# Tuning a nanobody against a Bacteroidota ATPase

The starting design is a nanobody that sits across helices and strands of its target, a predicted ABC-type ATPase from Bacteroidota. All structures and binding effects here are model predictions, so experiments might show something different.

Target sequence: MKPNLYVIAGPNGAGKSLFSATLVDTDFEVFDGDKYISRLQHQFPEIGSDVLNNRVNEIDFQEAKENAIHAQGNFAFETNFSSENPTFSVRQFKAAGYNVHLVFMGVDTLEECIQRVDIRVRSGGHKVTEGSIEYNFKHGYKNLYAYYAVFDTVTLYENSIAARDAQTVPQKLLFLKKTTVKVYHKELPSWAQKFLQVILPKSKKIS

Starting nanobody: QVQLQESGGGLVQPGGSLRLSCAASGTFSGFFTMGWYRQAPGKERELVASIILDVTTNYAESVEGRFTISRDNVKNTLYLQMNSLKPEDTAMYYCRDGATKSWGQGTQVTVSS

Co-folded model of the target and the binder:
Amino acid sequence: MKPNLYVIAGPNGAGKSLFSATLVDTDFEVFDGDKYISRLQHQFPEIGSDVLNNRVNEIDFQEAKENAIHAQGNFAFETNFSSENPTFSVRQFKAAGYNVHLVFMGVDTLEECIQRVDIRVRSGGHKVTEGSIEYNFKHGYKNLYAYYAVFDTVTLYENSIAARDAQTVPQKLLFLKKTTVKVYHKELPSWAQKFLQVILPKSKKIS
Amino acid sequence: QVQLQESGGGLVQPGGSLRLSCAASGTFSGFFTMGWYRQAPGKERELVASIILDVTTNYAESVEGRFTISRDNVKNTLYLQMNSLKPEDTAMYYCRDGATKSWGQGTQVTVSS
Repeated sequence: MKPNLYVIAGPNGAGKSLFSATLVDTDFEVFDGDKYISRLQHQFPEIGSDVLNNRVNEIDFQEAKENAIHAQGNFAFETNFSSENPTFSVRQFKAAGYNVHLVFMGVDTLEECIQRVDIRVRSGGHKVTEGSIEYNFKHGYKNLYAYYAVFDTVTLYENSIAARDAQTVPQKLLFLKKTTVKVYHKELPSWAQKFLQVILPKSKKIS
Repeated sequence: QVQLQESGGGLVQPGGSLRLSCAASGTFSGFFTMGWYRQAPGKERELVASIILDVTTNYAESVEGRFTISRDNVKNTLYLQMNSLKPEDTAMYYCRDGATKSWGQGTQVTVSS
């Protein structure tokens, strides 16, 4: 029976942690790089965030992946998907015999992302600059459209409800497995409509 | 808020079958991970089966091969098909939504000759 990798992706404030938290009751090991960086920033406030990012990405994350692969254990990690680096992890796990799944948590606008991060920071969460939020927002969707095909399955969720309510249940929009697509809503947000347009030449719609 | 209602429990002989249902009120298209748990008298509540995104299923070793978890997204209903039931399967069975951490009220399964 093949083990599973879940890549949990999306812009800042999109609710990636809502999905990863549901894995606590399962046999999944979940890696949250932002949580590691936040802890290190608290411990070593004098060290620049780019140095802490490098440590987490090149040491902590690599060790966690290697341990999961050696154990053939179910694994998940969160990413903003702001670069192609997650696809290298996908290939690494596929070579180790894993089924690999993308869960993408979308937010309709950059303004909503900024509002959600602001609320999270005011509630004691991880601090992120607006410039980083904008970079991650733009490149996360770009990479979703460019690299969705490396995954065995892709599931899109929307969490674009007003930030004032903070605690909303994300809605499943679309599921893709190979060339088969299933759509769960009549009206998709613009980023999900674009995804559908990107995949339609290569897919067969079920509903 | 999410409300979960289990049904389908009852009294059954060893080797028999039951199908549990968990009806969710409202729209559950956002469900990530759901599971069935059970609690026998005087014991801790334990995971029986879980389903992730209609893609990945996990089972307790004691029920693997006998129980099947599934979900109907049209009816917003989670199922547990229980075959080859044994007396040690006797328990109160609970449905859980992982995202909201909500529990149902439970349905009793009793396996007795």

Numbering is sequential along each chain, with no antibody scheme. The nanobody's F32 in CDR1, with I52 and L53 in CDR2, covers a largely hydrophobic patch around target Y6, F19 and Y157. Its T33 and T56 hydrogen-bond to target T22 and Y6, respectively, and its R96 forms a salt bridge with target D25.

All mutations are in the nanobody. Each variant is made from the best design so far, called the reference, and compared with it.

1. What does L53I do in CDR2? Result: The variant ranks far higher and becomes the reference. Isoleucine keeps leucine's contacts with target Y6, F19 and Y157, adding T155 and a backbone hydrogen bond to K172. Nanobody T56 also gains contacts with target N4 and H101. Branching closer to the backbone may fit these strands better.

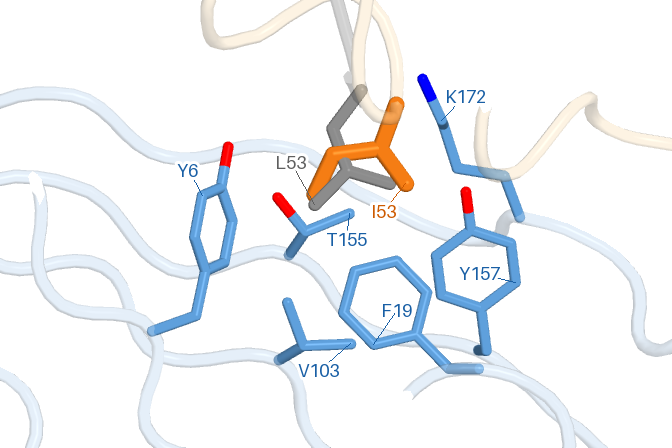
L53I beside target Y6, F19, T155 and Y157, with the old side chain gray, the new one orange and target residues blue. Each close-up shows one of several predicted models, with close polar atoms joined by dashes; only those that persist from model to model count as bonds in the text.

2. What happens with F32V in CDR1 and I52T in CDR2? Result: This is a far poorer predicted binder. In the reference, F32 touches target L18, F19, T22, Y157 and P170, while I52 meets target Y6, F19, L23 and F28. The variant cannot be placed reliably, so lost hydrophobic packing is only a plausible explanation.

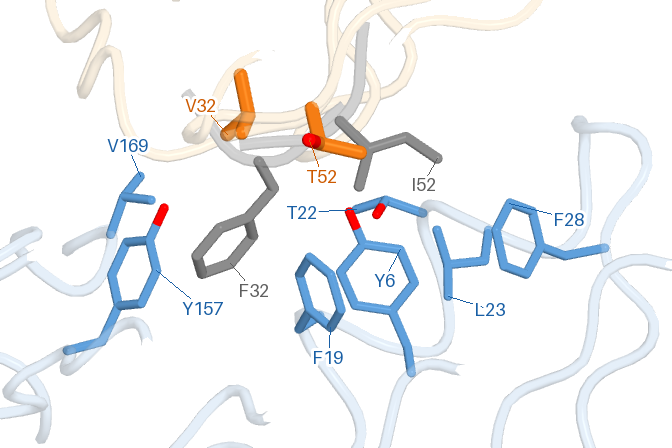
F32V and I52T, overlaid on the reference pose, near target Y6, F19, L23 and Y157.

3. How do G30N and F31Y fare in CDR1? Result: The pair is predicted to strengthen binding, and both carry forward. Where F31 only grazes target Y157, tyrosine makes a backbone hydrogen bond to it and lies against target Y157, Q171 and K172. Position 30 goes from faint contacts to no steady one. This suggests a role for tyrosine, but the mutations are not separated here.

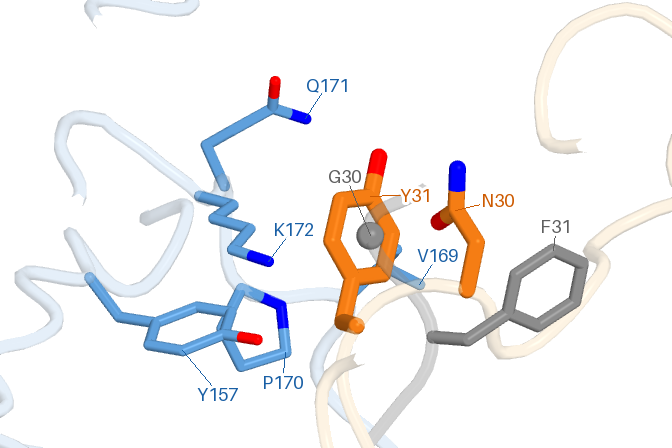
G30N and F31Y near target Y157, V169, Q171 and K172.

4. What about V55I in CDR2? Result: Predicted binding is much weaker, and the reference stays. Isoleucine keeps valine's contacts with target H101 and F175 but loses T153. Nanobody I53 also loses its packing against target Y6 and Y157 and its hydrogen bond to K172. One extra carbon seems enough to unsettle the loop.

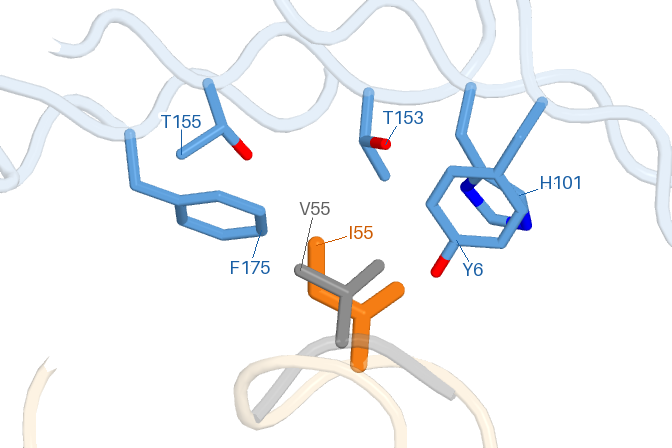
V55I beside target H101, T153 and F175.

5. What follows from N58L in CDR2 and G98A in CDR3? Result: The variant is a better predicted binder and takes over as the reference. Position 58 trades a hydrogen bond to target N74 for packing against target T26 and F28, while alanine firms up a faint contact with target T22. Nanobody Y37 also shifts its hydrogen bond from the backbone of target D25 to the side chain. Added nonpolar contact at either mutated site may contribute.

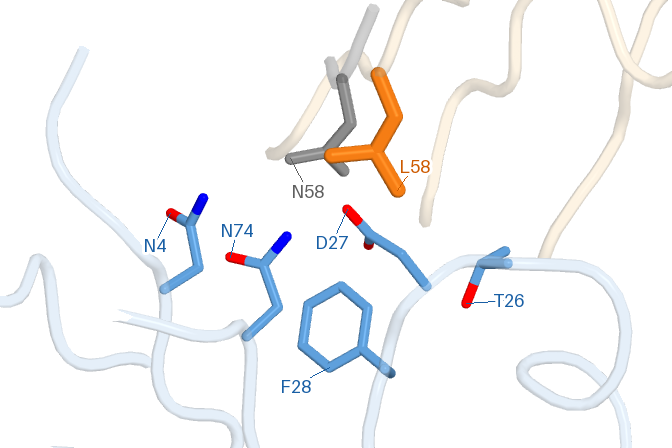
N58L beside target T26, F28 and N74.

6. How do V55S in CDR2 and R96Q in CDR3 compare? Result: The variant ranks far lower. Serine gains a hydrogen bond to target Y6 but leaves H101, and nanobody I53 loses the same contacts as with V55I. Glutamine, being uncharged, gives up the salt bridge to target D25. Either change could be costly.

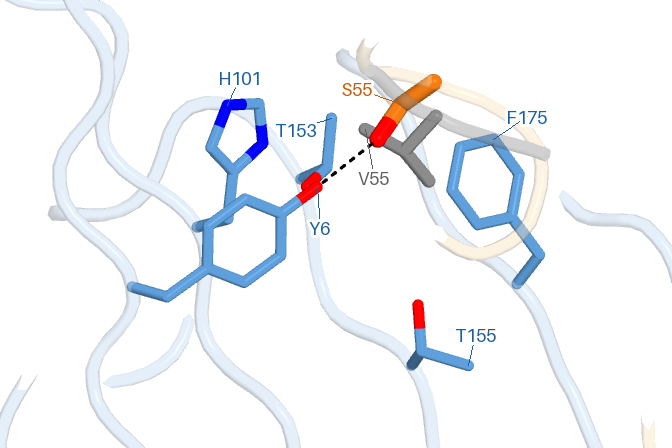
V55S near target Y6, H101 and F175.

7. What if T27L in CDR1 joins I53L and T56S in CDR2? Result: Together they are predicted to weaken binding greatly. Leucine at 53 loses target T155 and the backbone hydrogen bond to K172. Serine keeps threonine's hydrogen bond to target Y6 but not its packing. Position 27 hardly reaches the target either way, so the CDR2 changes are the likelier cause.

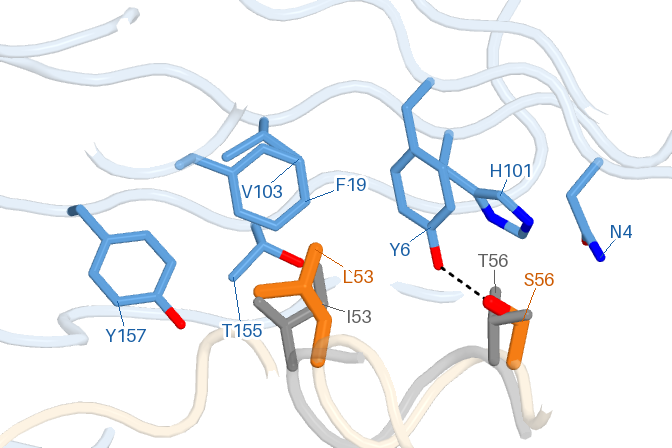
I53L and T56S beside target Y6, F19, T155 and Y157.

8. Where does S29A in CDR1, with I52F and L58D in CDR2, land? Result: It ranks far below the reference. Phenylalanine at 52 gains target T26 and a backbone hydrogen bond to Y6 but loses F19. Aspartate gives up leucine's packing and brings a negative charge near target D27, which probably repels it. Position 29 has little contact to lose.

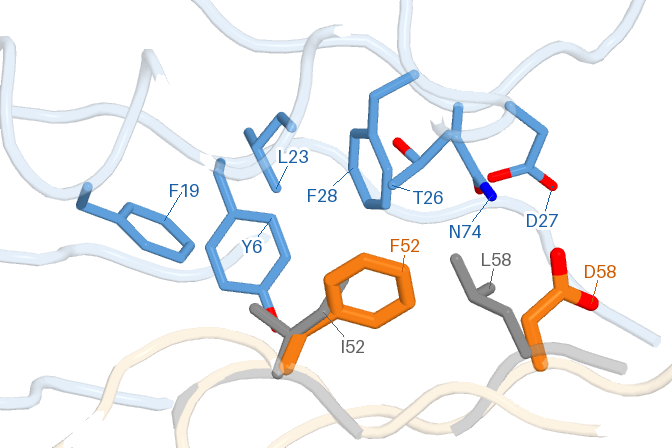
I52F and L58D near target F19, T26, D27 and F28.

9. What do the reversions Y31F and L58N do? Result: The variant is predicted to bind much more weakly. In the current reference, Y31 only brushes target Y157, as does its replacement. Asparagine loses leucine's packing against target T26 and F28, and nanobody Y37 loses its hydrogen bond to target D25. The contacts point toward position 58 without proving it.

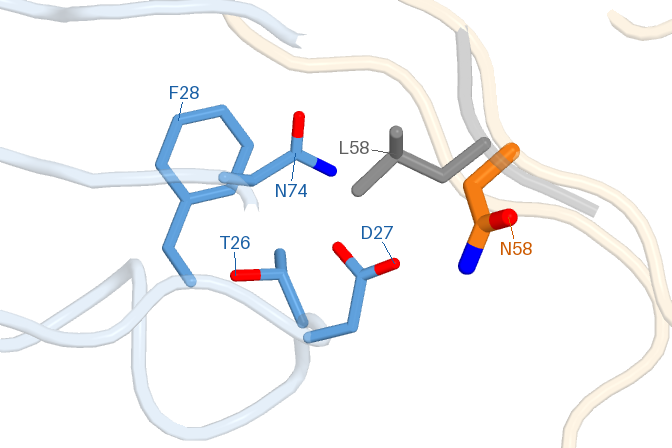
L58N beside target T26, D27 and F28.

10. How does N30D in CDR1 combine with I53L in CDR2? Result: This is a poorer predicted binder. Position 30 loses only glancing contacts. Leucine keeps the backbone hydrogen bond to target K172 this time but again misses T155, suggesting that this packing is part of isoleucine's advantage.

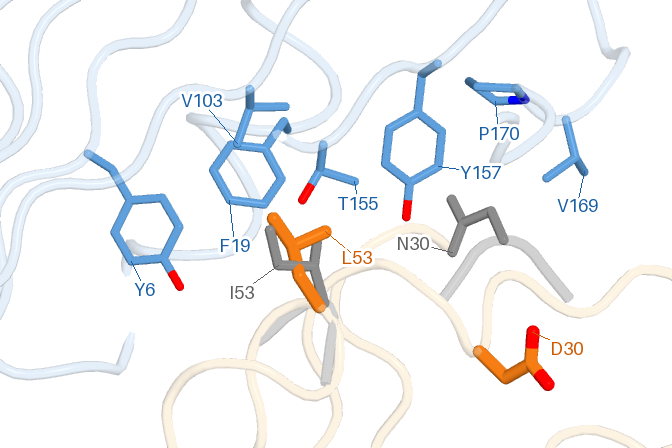
N30D and I53L near target T155, Y157 and V169.

11. What does V55M bring to CDR2? Result: It ranks far lower. Methionine reaches target Y6 and T153 and keeps F175, but leaves H101. Once more, nanobody I53 loses its contacts with target Y6, Y157 and K172. The longer side chain apparently makes its new contacts at that neighbor's expense.

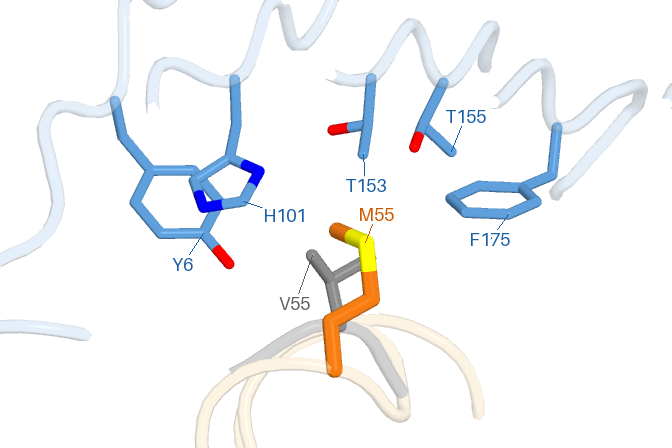
V55M beside target Y6, H101, T153 and F175.

12. What is the effect of Y31N in CDR1? Result: Predicted binding is essentially unchanged, and the reference keeps tyrosine. Both side chains only skim target Y157, with asparagine also grazing K172, while nanobody N30 gains contact with target V169. An aromatic ring at 31 appears dispensable in this design.

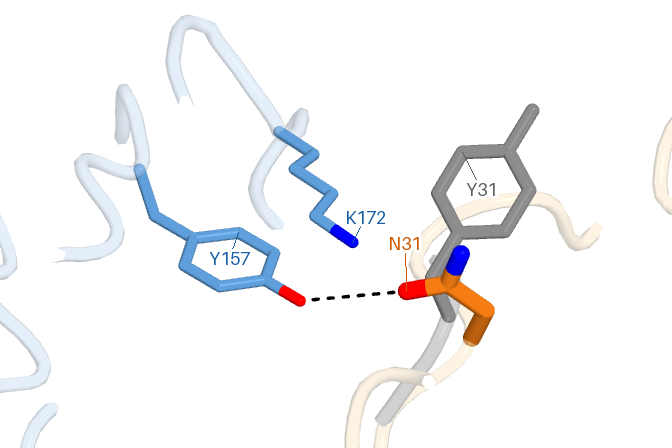
Y31N near target Y157 and K172.

13. How do T56A and L58M fare in CDR2? Result: The pair makes a much poorer predicted binder. Alanine touches target N4 and Y6 but lacks the hydroxyl for threonine's hydrogen bond. Methionine keeps target T26 and F28 and adds D27. Nanobody I53 gains target V103 but loses Y6 and its bond to K172. The lost interactions may outweigh the new ones.

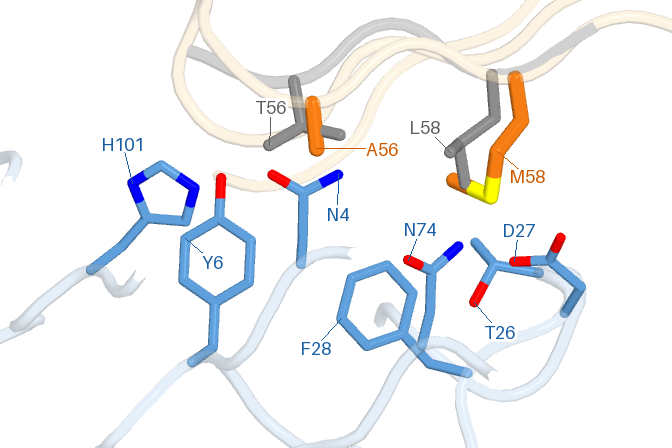
T56A and L58M beside target N4, Y6, T26 and F28.

14. What happens with F28E, S29M and N30T in the nanobody's CDR1? Result: The variant is predicted to bind more tightly and becomes the reference. Threonine at 30 takes over packing against target V169 from position 28, while methionine at 29 finds no steady partner. Nanobody R96 and A98 also gain packing against target D25. The contacts do not reveal which mutation matters.

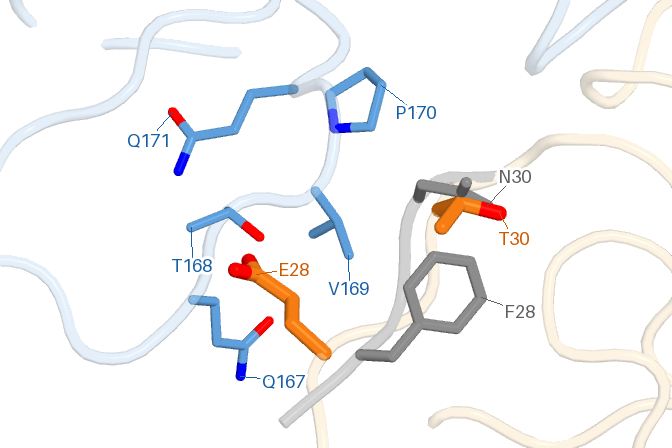
Nanobody F28E and N30T near target V169, P170 and Q171.

15. What about two glutamines in CDR2, I53Q and V55Q? Result: They are predicted to weaken binding sharply. Q53 hydrogen-bonds to target T155 and Y157 but loses packing against Y6 and Y157 and the bond to K172. Q55 keeps target F175 and loses H101. Polar amides seem a poor substitute for compact hydrophobic side chains here.

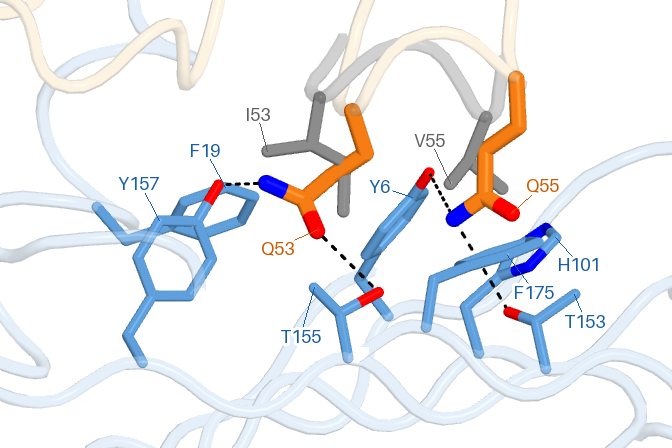
I53Q and V55Q beside target Y6, H101, T155 and Y157.

16. How does F32L in CDR1 combine with T56I and L58N in CDR2? Result: The variant ranks far lower. It removes the ring lying against target F19 and Y157, the hydroxyl bonded to target Y6, and the leucine against target T26 and F28. No dependable binding pose emerges, so the cause remains uncertain.

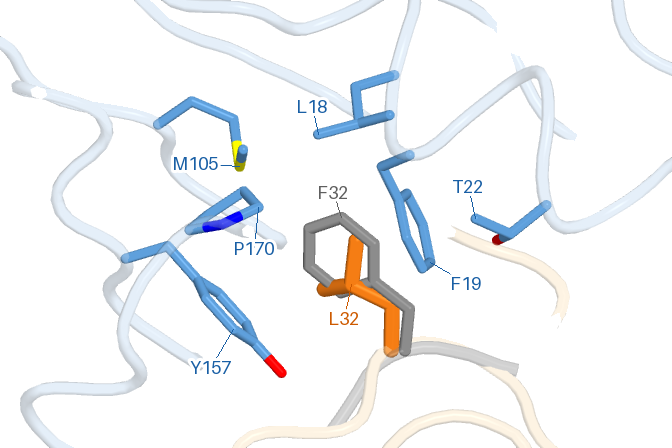
F32L near target L18, F19, M105 and Y157.

17. What do I53Y in CDR2 and A99Q in CDR3 do? Result: Predicted binding is far weaker, and the reference stands. In the reference, I53 sits among target Y6, F19, T155 and Y157, whereas A99 scarcely meets target T22. Tyrosine may be too bulky for that site, though the variant's placement is too uncertain to tell.

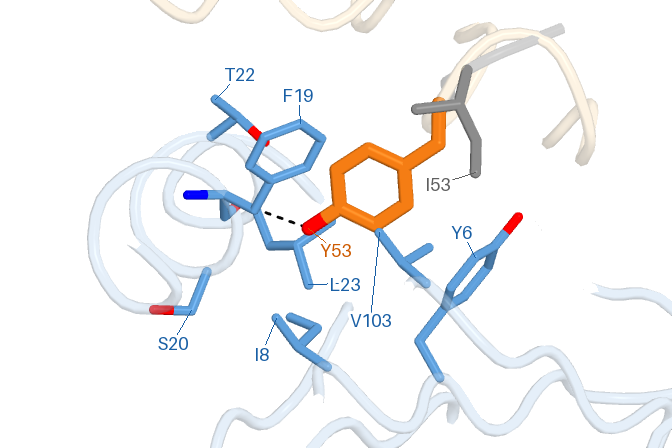
I53Y near target Y6, F19, L23 and V103.

The best design is variant 14, which ranks far higher than the start and carries F28E, S29M, G30T, F31Y, L53I, N58L and G98A.

Final nanobody: QVQLQESGGGLVQPGGSLRLSCAASGTEMTYFTMGWYRQAPGKERELVASIIIDVTTLYAESVEGRFTISRDNVKNTLYLQMNSLKPEDTAMYYCRDAATKSWGQGTQVTVSS

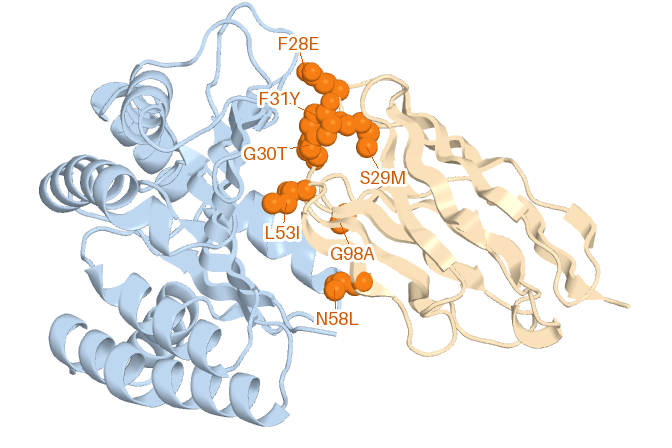
The final complex, with the target pale blue, the nanobody pale orange and side chains that differ from the start as orange spheres.

Against this target, the predictions favor a closely fitted hydrophobic core, with nanobody F32, I52 and I53 covering the patch around target Y6, F19 and Y157. Single mutations give the clearest evidence: isoleucine ranks above leucine at 53, and valine above isoleucine or methionine at 55, facing target H101 and F175.

Around that core, combined mutations suggest keeping threonine at 56 to hydrogen-bond and pack with target Y6, leucine at 58 against target T26 and F28, and arginine at 96 opposite target D25. Nanobody T33, Y37 and A98 complete the contacts with target T22 and D25, while nanobody positions 28 to 31 appear more tolerant of change. The predictions disfavor variants that shrink the core side chains, put polar or bulky ones at 52, 53 or 55, or place a negative charge beside target D27.